User: The target is a GIY-YIG nuclease family protein from Alphaproteobacteria.

Target sequence: MDRQERKAAVAAYKERKPAWGVYAIICAATGEAWVGSSLRVDTQKNRIWFELGLGKSPHAALQAAWNQHGGSVFRFEELERLREDFPELERDDELKKRQALWQSRLQASAV

Starting nanobody, numbered sequentially: QVQLQESGGGLVQPGGSLRLSCAASGTVSGPFIYGWYRQAPGKERELVASIFITGSTYYAESVEGRFTISRDNVKNTLYLQMNSLKPEDTAMYYCRDYTSNSWGQGTQVTVSS

Co-folded model of the target and the binder:
């Protein structure tokens, strides 16, 4: 990779937008839901599905439901994102607040 | 808190089509997760299709490619378009709002030659 290609790659990385958000994992067979938050909600599904497929989710109830019903009936739903210019110092508290609201609304467990 | 009313069932020949509707009323707050279920005589109720908060969908293997779930958030109405109907699709069809765990009273679909 030459110097100009490295500069372009660094610039593109620096320009990528935040994806701070709240998501749900839902078992279509039962309606059971789990709600979490993520600093990269746009890629969070890949990490969760990979862990669940290996049987290595840190969330025992979610892993048990996945094993019982099969991964094909599970869905990942991005519920919302914080605005792109949201203050970073307030981010974690706001994500916790919004996660709690969505947990209540969907009657969901935390992840 | 949500009340559901199905309609659009009926008698149809194999290969025919029907469109089911489910009107939601009552206290409705934001987008909801909906599903269509069916129950044939002597069988347990089974999931047919679901539509999720972002509009993504799930279909049972037996109906995939033939049935389409959709919703109209302005009218608070859920639809199930059923094409290429088979005798095994004969059942009472129910809509469900997952968030409130509310069910409709059902609409009968009968596919008979």
């Amino acid at each position: 990779m030459d110097r100009q290609e490295r500069k372009a790659a660094v610039a593109a990385y620096k320009e990528r937008k935040p994806a701070w958000g709240v998501y749900a994992i839902i078992c279509a067979a039962t309606g059971e839901a789990w709600v979490g938050s993520s600093l990269r909600v746009d890629t969070q599904k890949n990490r969760i599905w990979f862990e669940l497929g290996l049987g290595k989710s840190p969330h025992a109830a979610l892993q048990a439901a996945w094993n019982q019903h099969g991964g094909s009936v599970f869905r990942f739903e991005e519920l919302e994102r914080l605005r792109e210019d949201f203050p970073e110092l307030e981010r974690d508290d706001e994500l916790k607040k919004r996660q709690a609201l969505w947990q209540s609304r969907l009657q969901a467990s935390a992840v | 808190q949500v009340q559901l009313q199905e309609s659009g069932g009926g008698l149809v020949q194999p290969g025919g089509s029907l469109r089911l509707s489910c009107a939601a009323s009552g206290t409705v707050s934001g987008p909801f997760i909906y599903g269509w279920y069916r129950q044939a005589p002597g069988k347990e109720r089974e999931l047919v299709a679901s539509i999720f908060i972002t509009g993504s969908t799930y279909y049972a293997e037996s109906v995939e490619g033939r049935f389409t779930i959709s919703r109209d958030n302005v009218k608070n109405t859920l639809y199930l378009q059923m094409n290429s109907l088979k005798p095994e699709d004969t059942a009472m069809y129910y809509c469900r709002d997952y968030t409130s765990n509310s069910w409709g009273q059902g609409t009968q679909v009968t596919v008979s030659s």

Advisor: All structures and binding effects here are inferred by computation, not observed.

User: What's the predicted binding outcome of Ile33His in CDR1?

Advisor: A large improvement, and this becomes the working design. The starting nanobody has no reliable pose, whereas the variant docks with His33 grazing target Ile26 and Gly31. Such light contact doesn't explain the size of the gain.

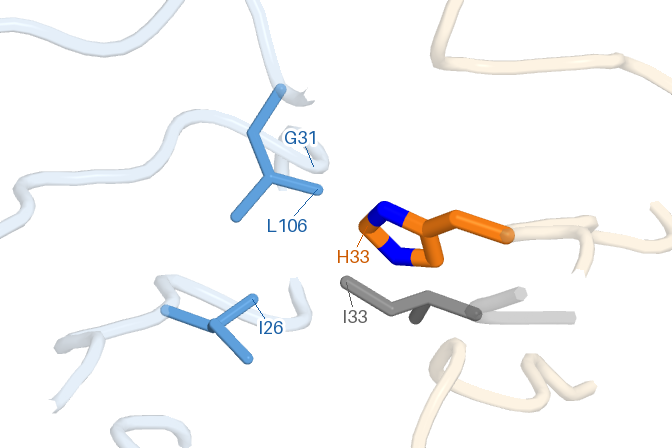
Ile33His near target Ile26, Gly31 and Leu106, with the old side chain gray, the new one orange and target residues blue. These views use one predicted model apiece and draw its polar contacts as dashes; a bond that most other predictions lack is treated as absent in the text.

User: Is Phe52Leu/Tyr58Phe in CDR2 an upgrade over the working design?

Advisor: No, it's a predicted downgrade. Phe52 lies against target Ala24, Ile26, Glu77, Leu79 and Leu106. The smaller leucine keeps Ile26 and Glu77 and adds Arg75, but loses the rest. Phe58 retains tyrosine's contacts with target Ala28 and Val73 and also adds Arg75. Lost hydrophobic packing at 52 is the likelier cause, though the pair cannot establish that.

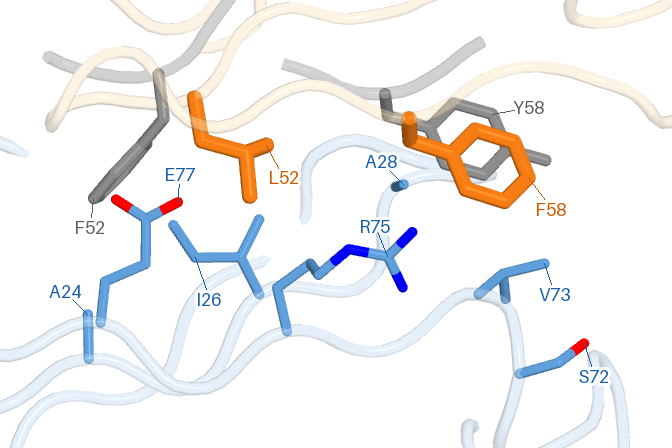
Phe52Leu/Tyr58Phe with target Ala24, Ile26, Ala28, Val73, Arg75 and Glu77.

User: Is predicted binding better after Tyr58Gly, or not?

Advisor: Not. It's far worse. Glycine removes the ring resting on target Ala28 and Val73, and no dependable pose remains, suggesting that this packing helps anchor the nanobody.

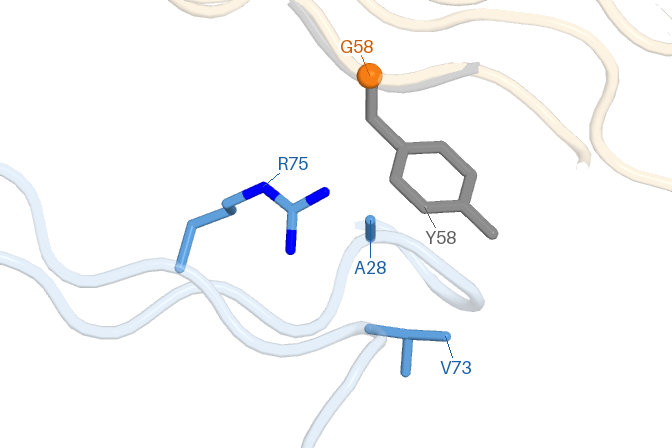
Tyr58Gly, laid onto the earlier pose, with target Ala28, Val73 and Arg75.

User: What does Thr54His in CDR2 do to predicted binding?

Advisor: It causes a large reduction. Thr54 hydrogen-bonds to Glu77 on a target strand, while the histidine variant has no convincing pose. The ring may be too bulky to replace that short polar side chain.

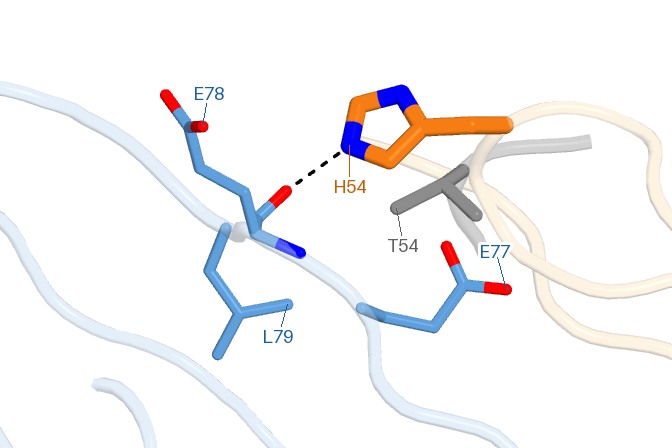
Thr54His beside target Glu77, Glu78 and Leu79.

User: Is Ile53Val, also in CDR2, an upgrade?

Advisor: Yes, it's a predicted upgrade, and it is carried forward. Ile53 touches Trp102 and Leu106 on a target helix; valine touches only Leu106, while binder His33 settles against target Gly31. The shorter side chain may let the loops seat more closely.

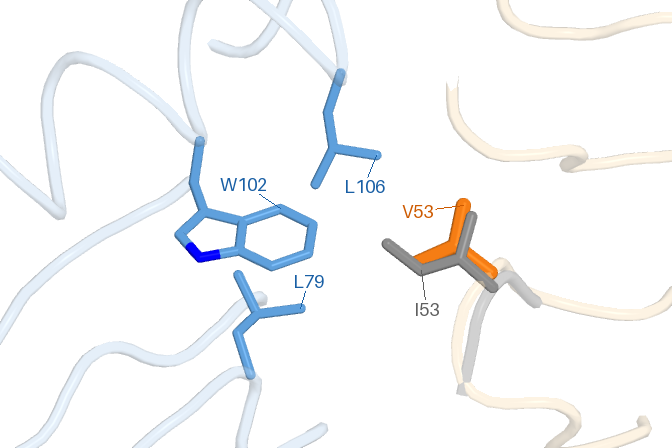
Ile53Val with target Leu79, Trp102 and Leu106.

User: Is binding better after Phe52Ser/Tyr98Glu, or not?

Advisor: It's predicted to be far worse, with no trustworthy pose. Serine gives up Phe52's broad hydrophobic contact, and glutamate puts a charge where CDR3's Tyr98 meets target Thr30 and Gly31. Either could be responsible.

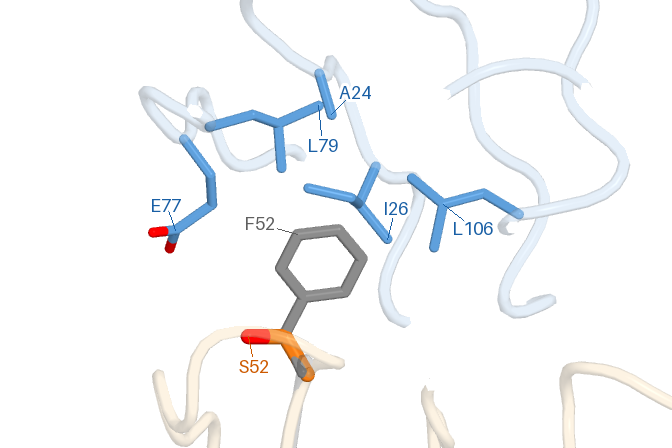
Phe52Ser, laid onto the earlier pose, with target Ala24, Ile26, Glu77, Leu79 and Leu106.

User: What's the predicted outcome of Thr54Trp?

Advisor: A large reduction. In place of threonine's bond, Trp54 bonds through its backbone to target Glu77, bonds to the backbone of Glu78 and Leu79, and leans on Leu79. But binder Phe52 shifts from target Ala24, Leu79 and Leu106 toward Ala28 and Arg75. As with histidine, bulk seems unwelcome, here apparently displacing a valuable neighbor.

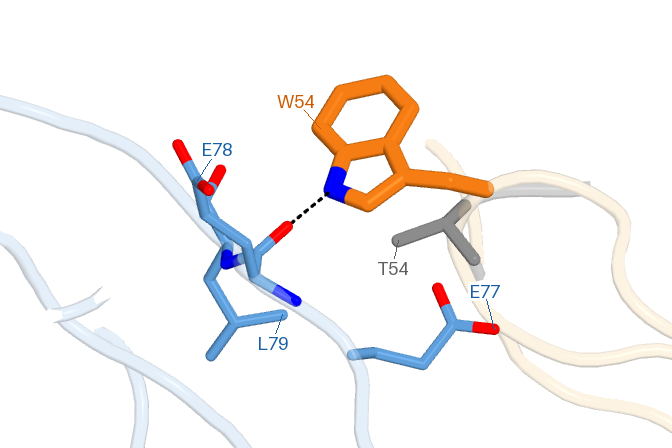
Thr54Trp beside target Glu77, Glu78 and Leu79.

User: Is Phe32Tyr in CDR1 an upgrade?

Advisor: Yes, the predictions favor it, and it joins the working design. Phe32 has no lasting target contact, whereas tyrosine lies against Trp102, Arg105 and Leu106 and hydrogen-bonds to Arg105. Binder Thr99 also reaches target Leu106. These gains plausibly outweigh binder Pro31 leaving target Arg105 and Tyr58 leaving Val73.

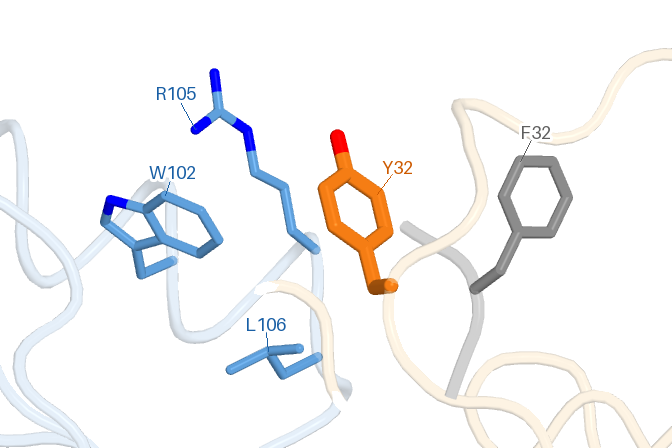
Phe32Tyr with target Trp102, Arg105 and Leu106.

User: Is predicted binding better after Thr99Ser in CDR3, or not?

Advisor: Not. It's worse. Threonine's packing on target Leu106 gives way to a bond from serine's backbone to Gln107. Binder Tyr32 loses its packing on the helix, and Pro31 moves against target Arg105 and Leu106. The cost may lie in this CDR1 rearrangement.

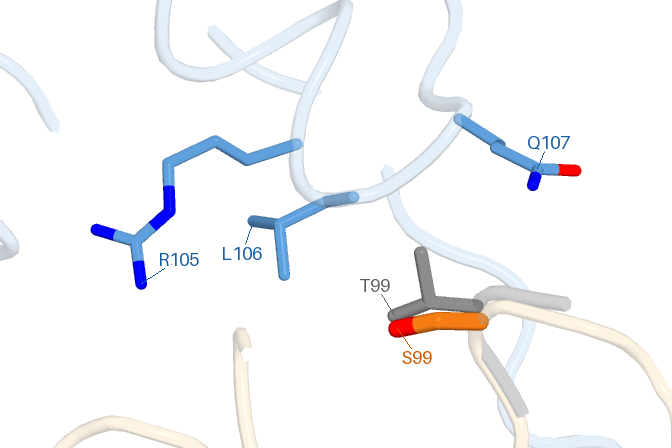
Thr99Ser near target Arg105, Leu106 and Gln107.

User: What's the predicted binding outcome of Tyr32Met/Tyr98Gln?

Advisor: An improvement, so both edits stay. Met32 holds none of tyrosine's helix contacts steadily, and Gln98 touches target Gly31 just as Tyr98 does. Binder Tyr58 regains target Val73, while Val53 loses a contact it had recovered with Trp102. The contacts don't explain the gain, and neither edit can be credited alone.

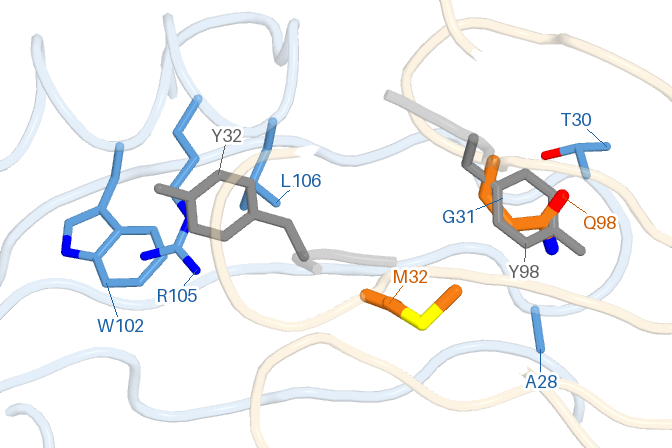
Tyr32Met/Tyr98Gln with target Ala28, Thr30, Gly31, Trp102, Arg105 and Leu106.

User: Is Gly30Ser/Tyr58Phe an upgrade?

Advisor: Yes, it's a predicted upgrade and the new working design. In CDR1, Gly30 only brushes target Arg105, while Ser30 hydrogen-bonds to it through its own backbone. Phe58 keeps target Ala28, Val73 and Arg75, so the tyrosine hydroxyl looks dispensable. Binder Val53 also regains target Trp102. The new bond may help, but the edits' effects aren't separated.

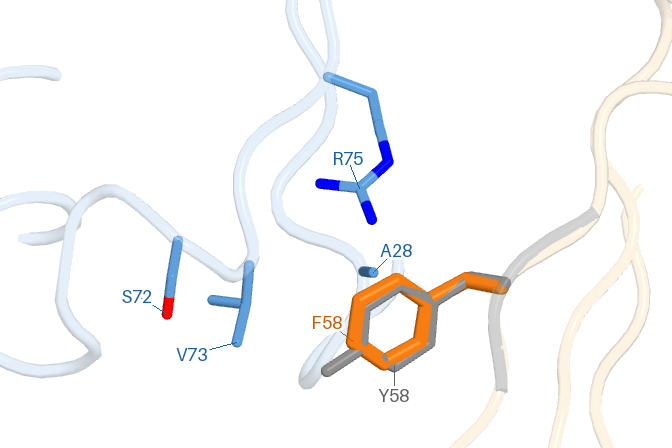
Tyr58Phe with target Ala28, Ser72, Val73 and Arg75.

User: Is binding better after Ser30Leu/Thr99Ser, or not?

Advisor: It's predicted to be much worse. Leu30 loses the bond to target Arg105, and Ser99 keeps Leu106 but drops Gln107. Binder Met32 moves onto the helix, while Val53 leaves it and Phe52 loses target Ala24. Thr99Ser is already unfavorable alone in an earlier design, so leucine's share is uncertain.

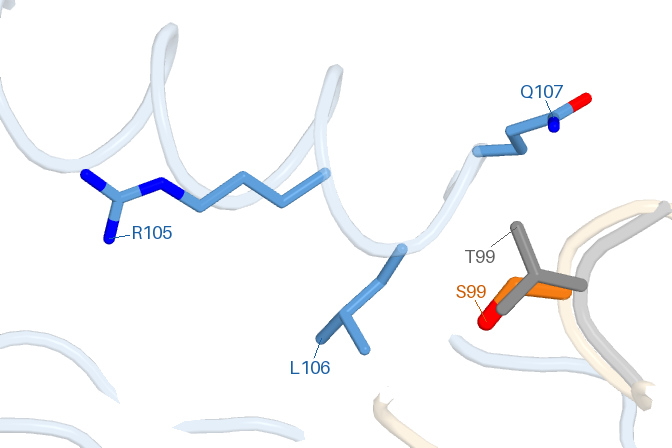
Thr99Ser with target Arg105, Leu106 and Gln107.

User: What's the predicted outcome of Phe52Leu on its own?

Advisor: A reduction. Leucine again touches target Ile26, Arg75 and Glu77 but misses Ala24, Leu79 and Leu106, despite binder Thr54 adding packing on Glu77. With the edit isolated, it appears that phenylalanine's broad ring is what spans the strands and helix.

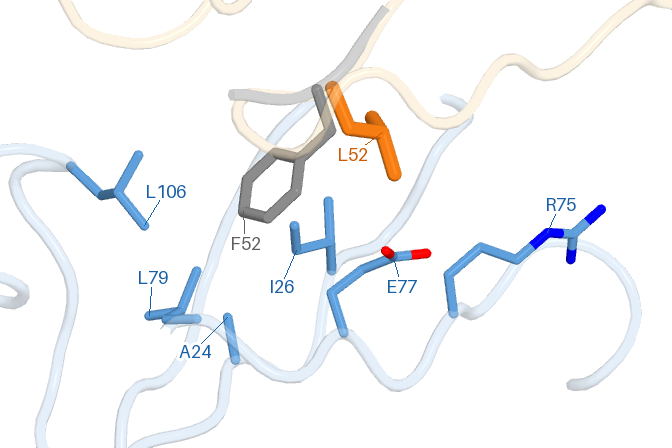
Phe52Leu with target Ala24, Ile26, Arg75, Glu77, Leu79 and Leu106.

User: Is Ser56Ala in CDR2 an upgrade?

Advisor: No, it's a sideways move in predicted binding, so serine stays. Alanine swaps a hydrogen bond to target Glu77 for simple packing against it. That bond seems expendable, perhaps because binder Thr54 also bonds to Glu77.

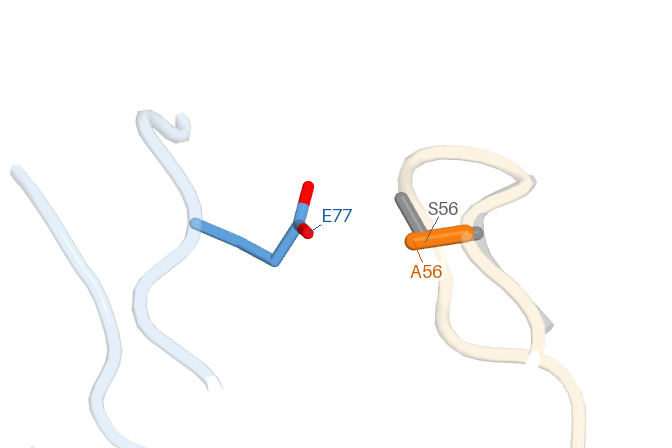
Ser56Ala beside target Glu77.

User: Is predicted binding better after Ser50Phe in CDR2, or not?

Advisor: Not. It's far worse. Serine only skims target Ala28, while phenylalanine presses on Ile26 and Ala28. Binder His33 and Gln98 then lose target Gly31, and framework Tyr37 loses its bond to the backbone of target Ala29. The ring probably wedges the nanobody away from this loop.

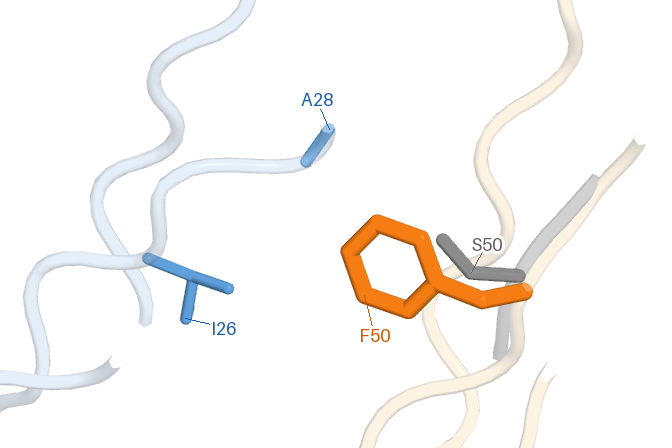
Ser50Phe with target Ile26 and Ala28.

User: What's the predicted binding outcome of Thr99Ala?

Advisor: No meaningful shift, and threonine stays. Alanine keeps target Leu106 but not Gln107. Binder His33 gains Leu106 and a bond to the backbone of target Gly31, perhaps offsetting Val53 leaving Leu106 and framework Leu47 leaving target Ala28. Serine's earlier penalty is therefore hard to blame on smaller size alone.

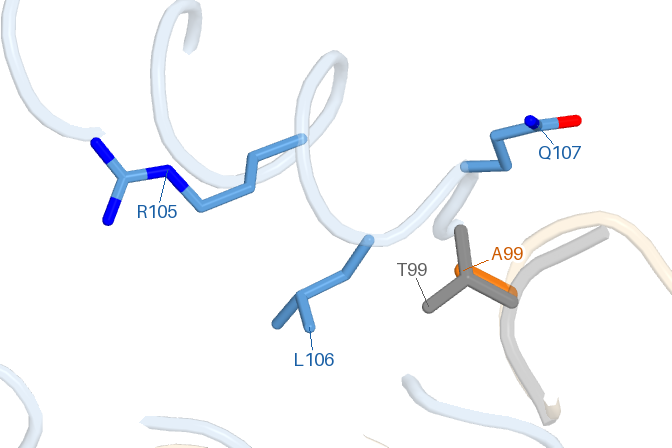
Thr99Ala near target Arg105, Leu106 and Gln107.

User: Is His33Trp/Thr99Asn an upgrade?

Advisor: No, it's a large predicted downgrade. Trp33 rests on target Ile26 and Ala28 instead of Gly31, and Asn99 only grazes Arg105, Leu106 and Gln107. Binder Met32 moves onto the helix, but Ser30 loses its bond to target Arg105, Leu47 loses Ala29 and Phe52 loses Ala24. Crowding by tryptophan is plausible, though asparagine may contribute.

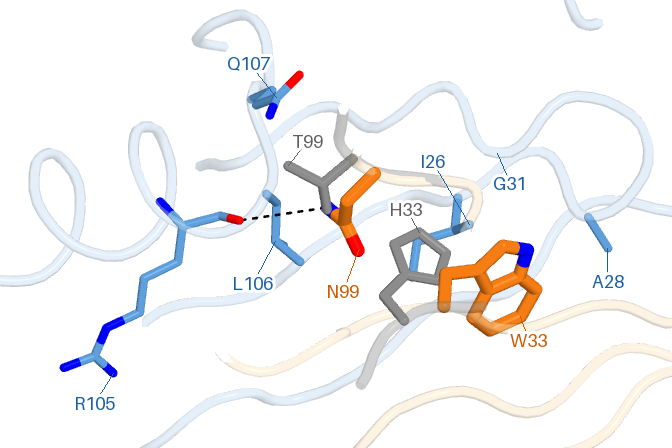
His33Trp/Thr99Asn with target Ile26, Ala28, Gly31, Arg105, Leu106 and Gln107.

User: Is predicted binding better after Ser30Pro/Gln98Val, or not?

Advisor: Not. It's worse. Pro30 loses the backbone bond to target Arg105, while Val98 keeps glutamine's contact with Gly31. Binder Met32 gains target Arg105 and Leu106, but His33 loses Gly31, and Tyr37 and Leu47 lose Ala29. Proline's rigidity may reshape CDR1, although valine's role is unresolved.

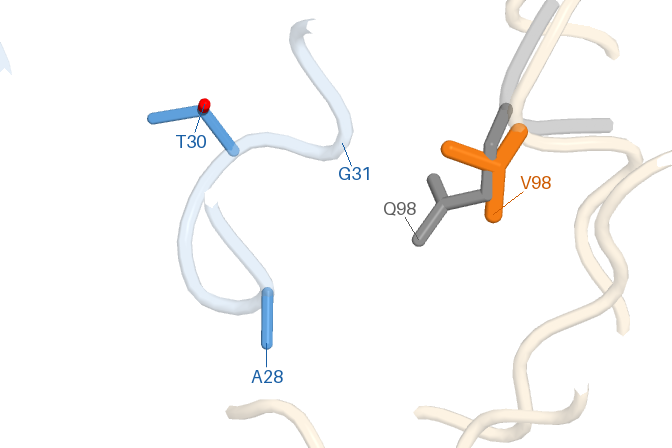
Gln98Val with target Ala28, Thr30 and Gly31.

User: Which design comes out best, and what does this target want from a binder?

Advisor: The best carries Gly30Ser/Phe32Met/Ile33His/Ile53Val/Tyr58Phe/Tyr98Gln. It has a confidently modelled interface and is predicted to bind far better than the start.

Final sequence: QVQLQESGGGLVQPGGSLRLSCAASGTVSSPMHYGWYRQAPGKERELVASIFVTGSTFYAESVEGRFTISRDNVKNTLYLQMNSLKPEDTAMYYCRDQTSNSWGQGTQVTVSS

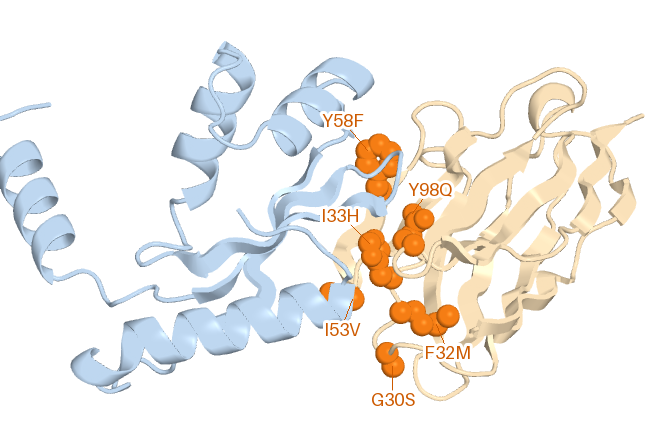
The final complex, with the target pale blue, the binder pale orange and side chains that differ from the start as orange spheres.

The predictions favor a hydrophobic center in CDR2: phenylalanine at 52 spanning target Ala24, Ile26, Glu77, Leu79 and Leu106, a compact valine at 53 against Trp102 and Leu106, and an aromatic ring at 58 over Ala28, Val73 and Arg75. Beside these, a small polar threonine at 54 suits target Glu77, while 56 accepts serine or alanine.

They also favor a close fit around the target loop from Ala28 to Gly31. Binder His33 and Gln98 touch Gly31, Leu47 covers Ala28 and Ala29, and Tyr37 and Arg96 bond to the loop's backbone, though those last three positions are never varied. At the target helix, binder Ser30 bonds to Arg105, and threonine or alanine serves at 99.

They disfavor shrinking 52, removing the ring at 58, serine at 99 and bulky rings at 50 or 54. Leucine or proline at 30 and tryptophan at 33 are suspect too, though seen only in pairs. Above all, the predictions discourage adding contacts at one position at the expense of its neighbors' fit.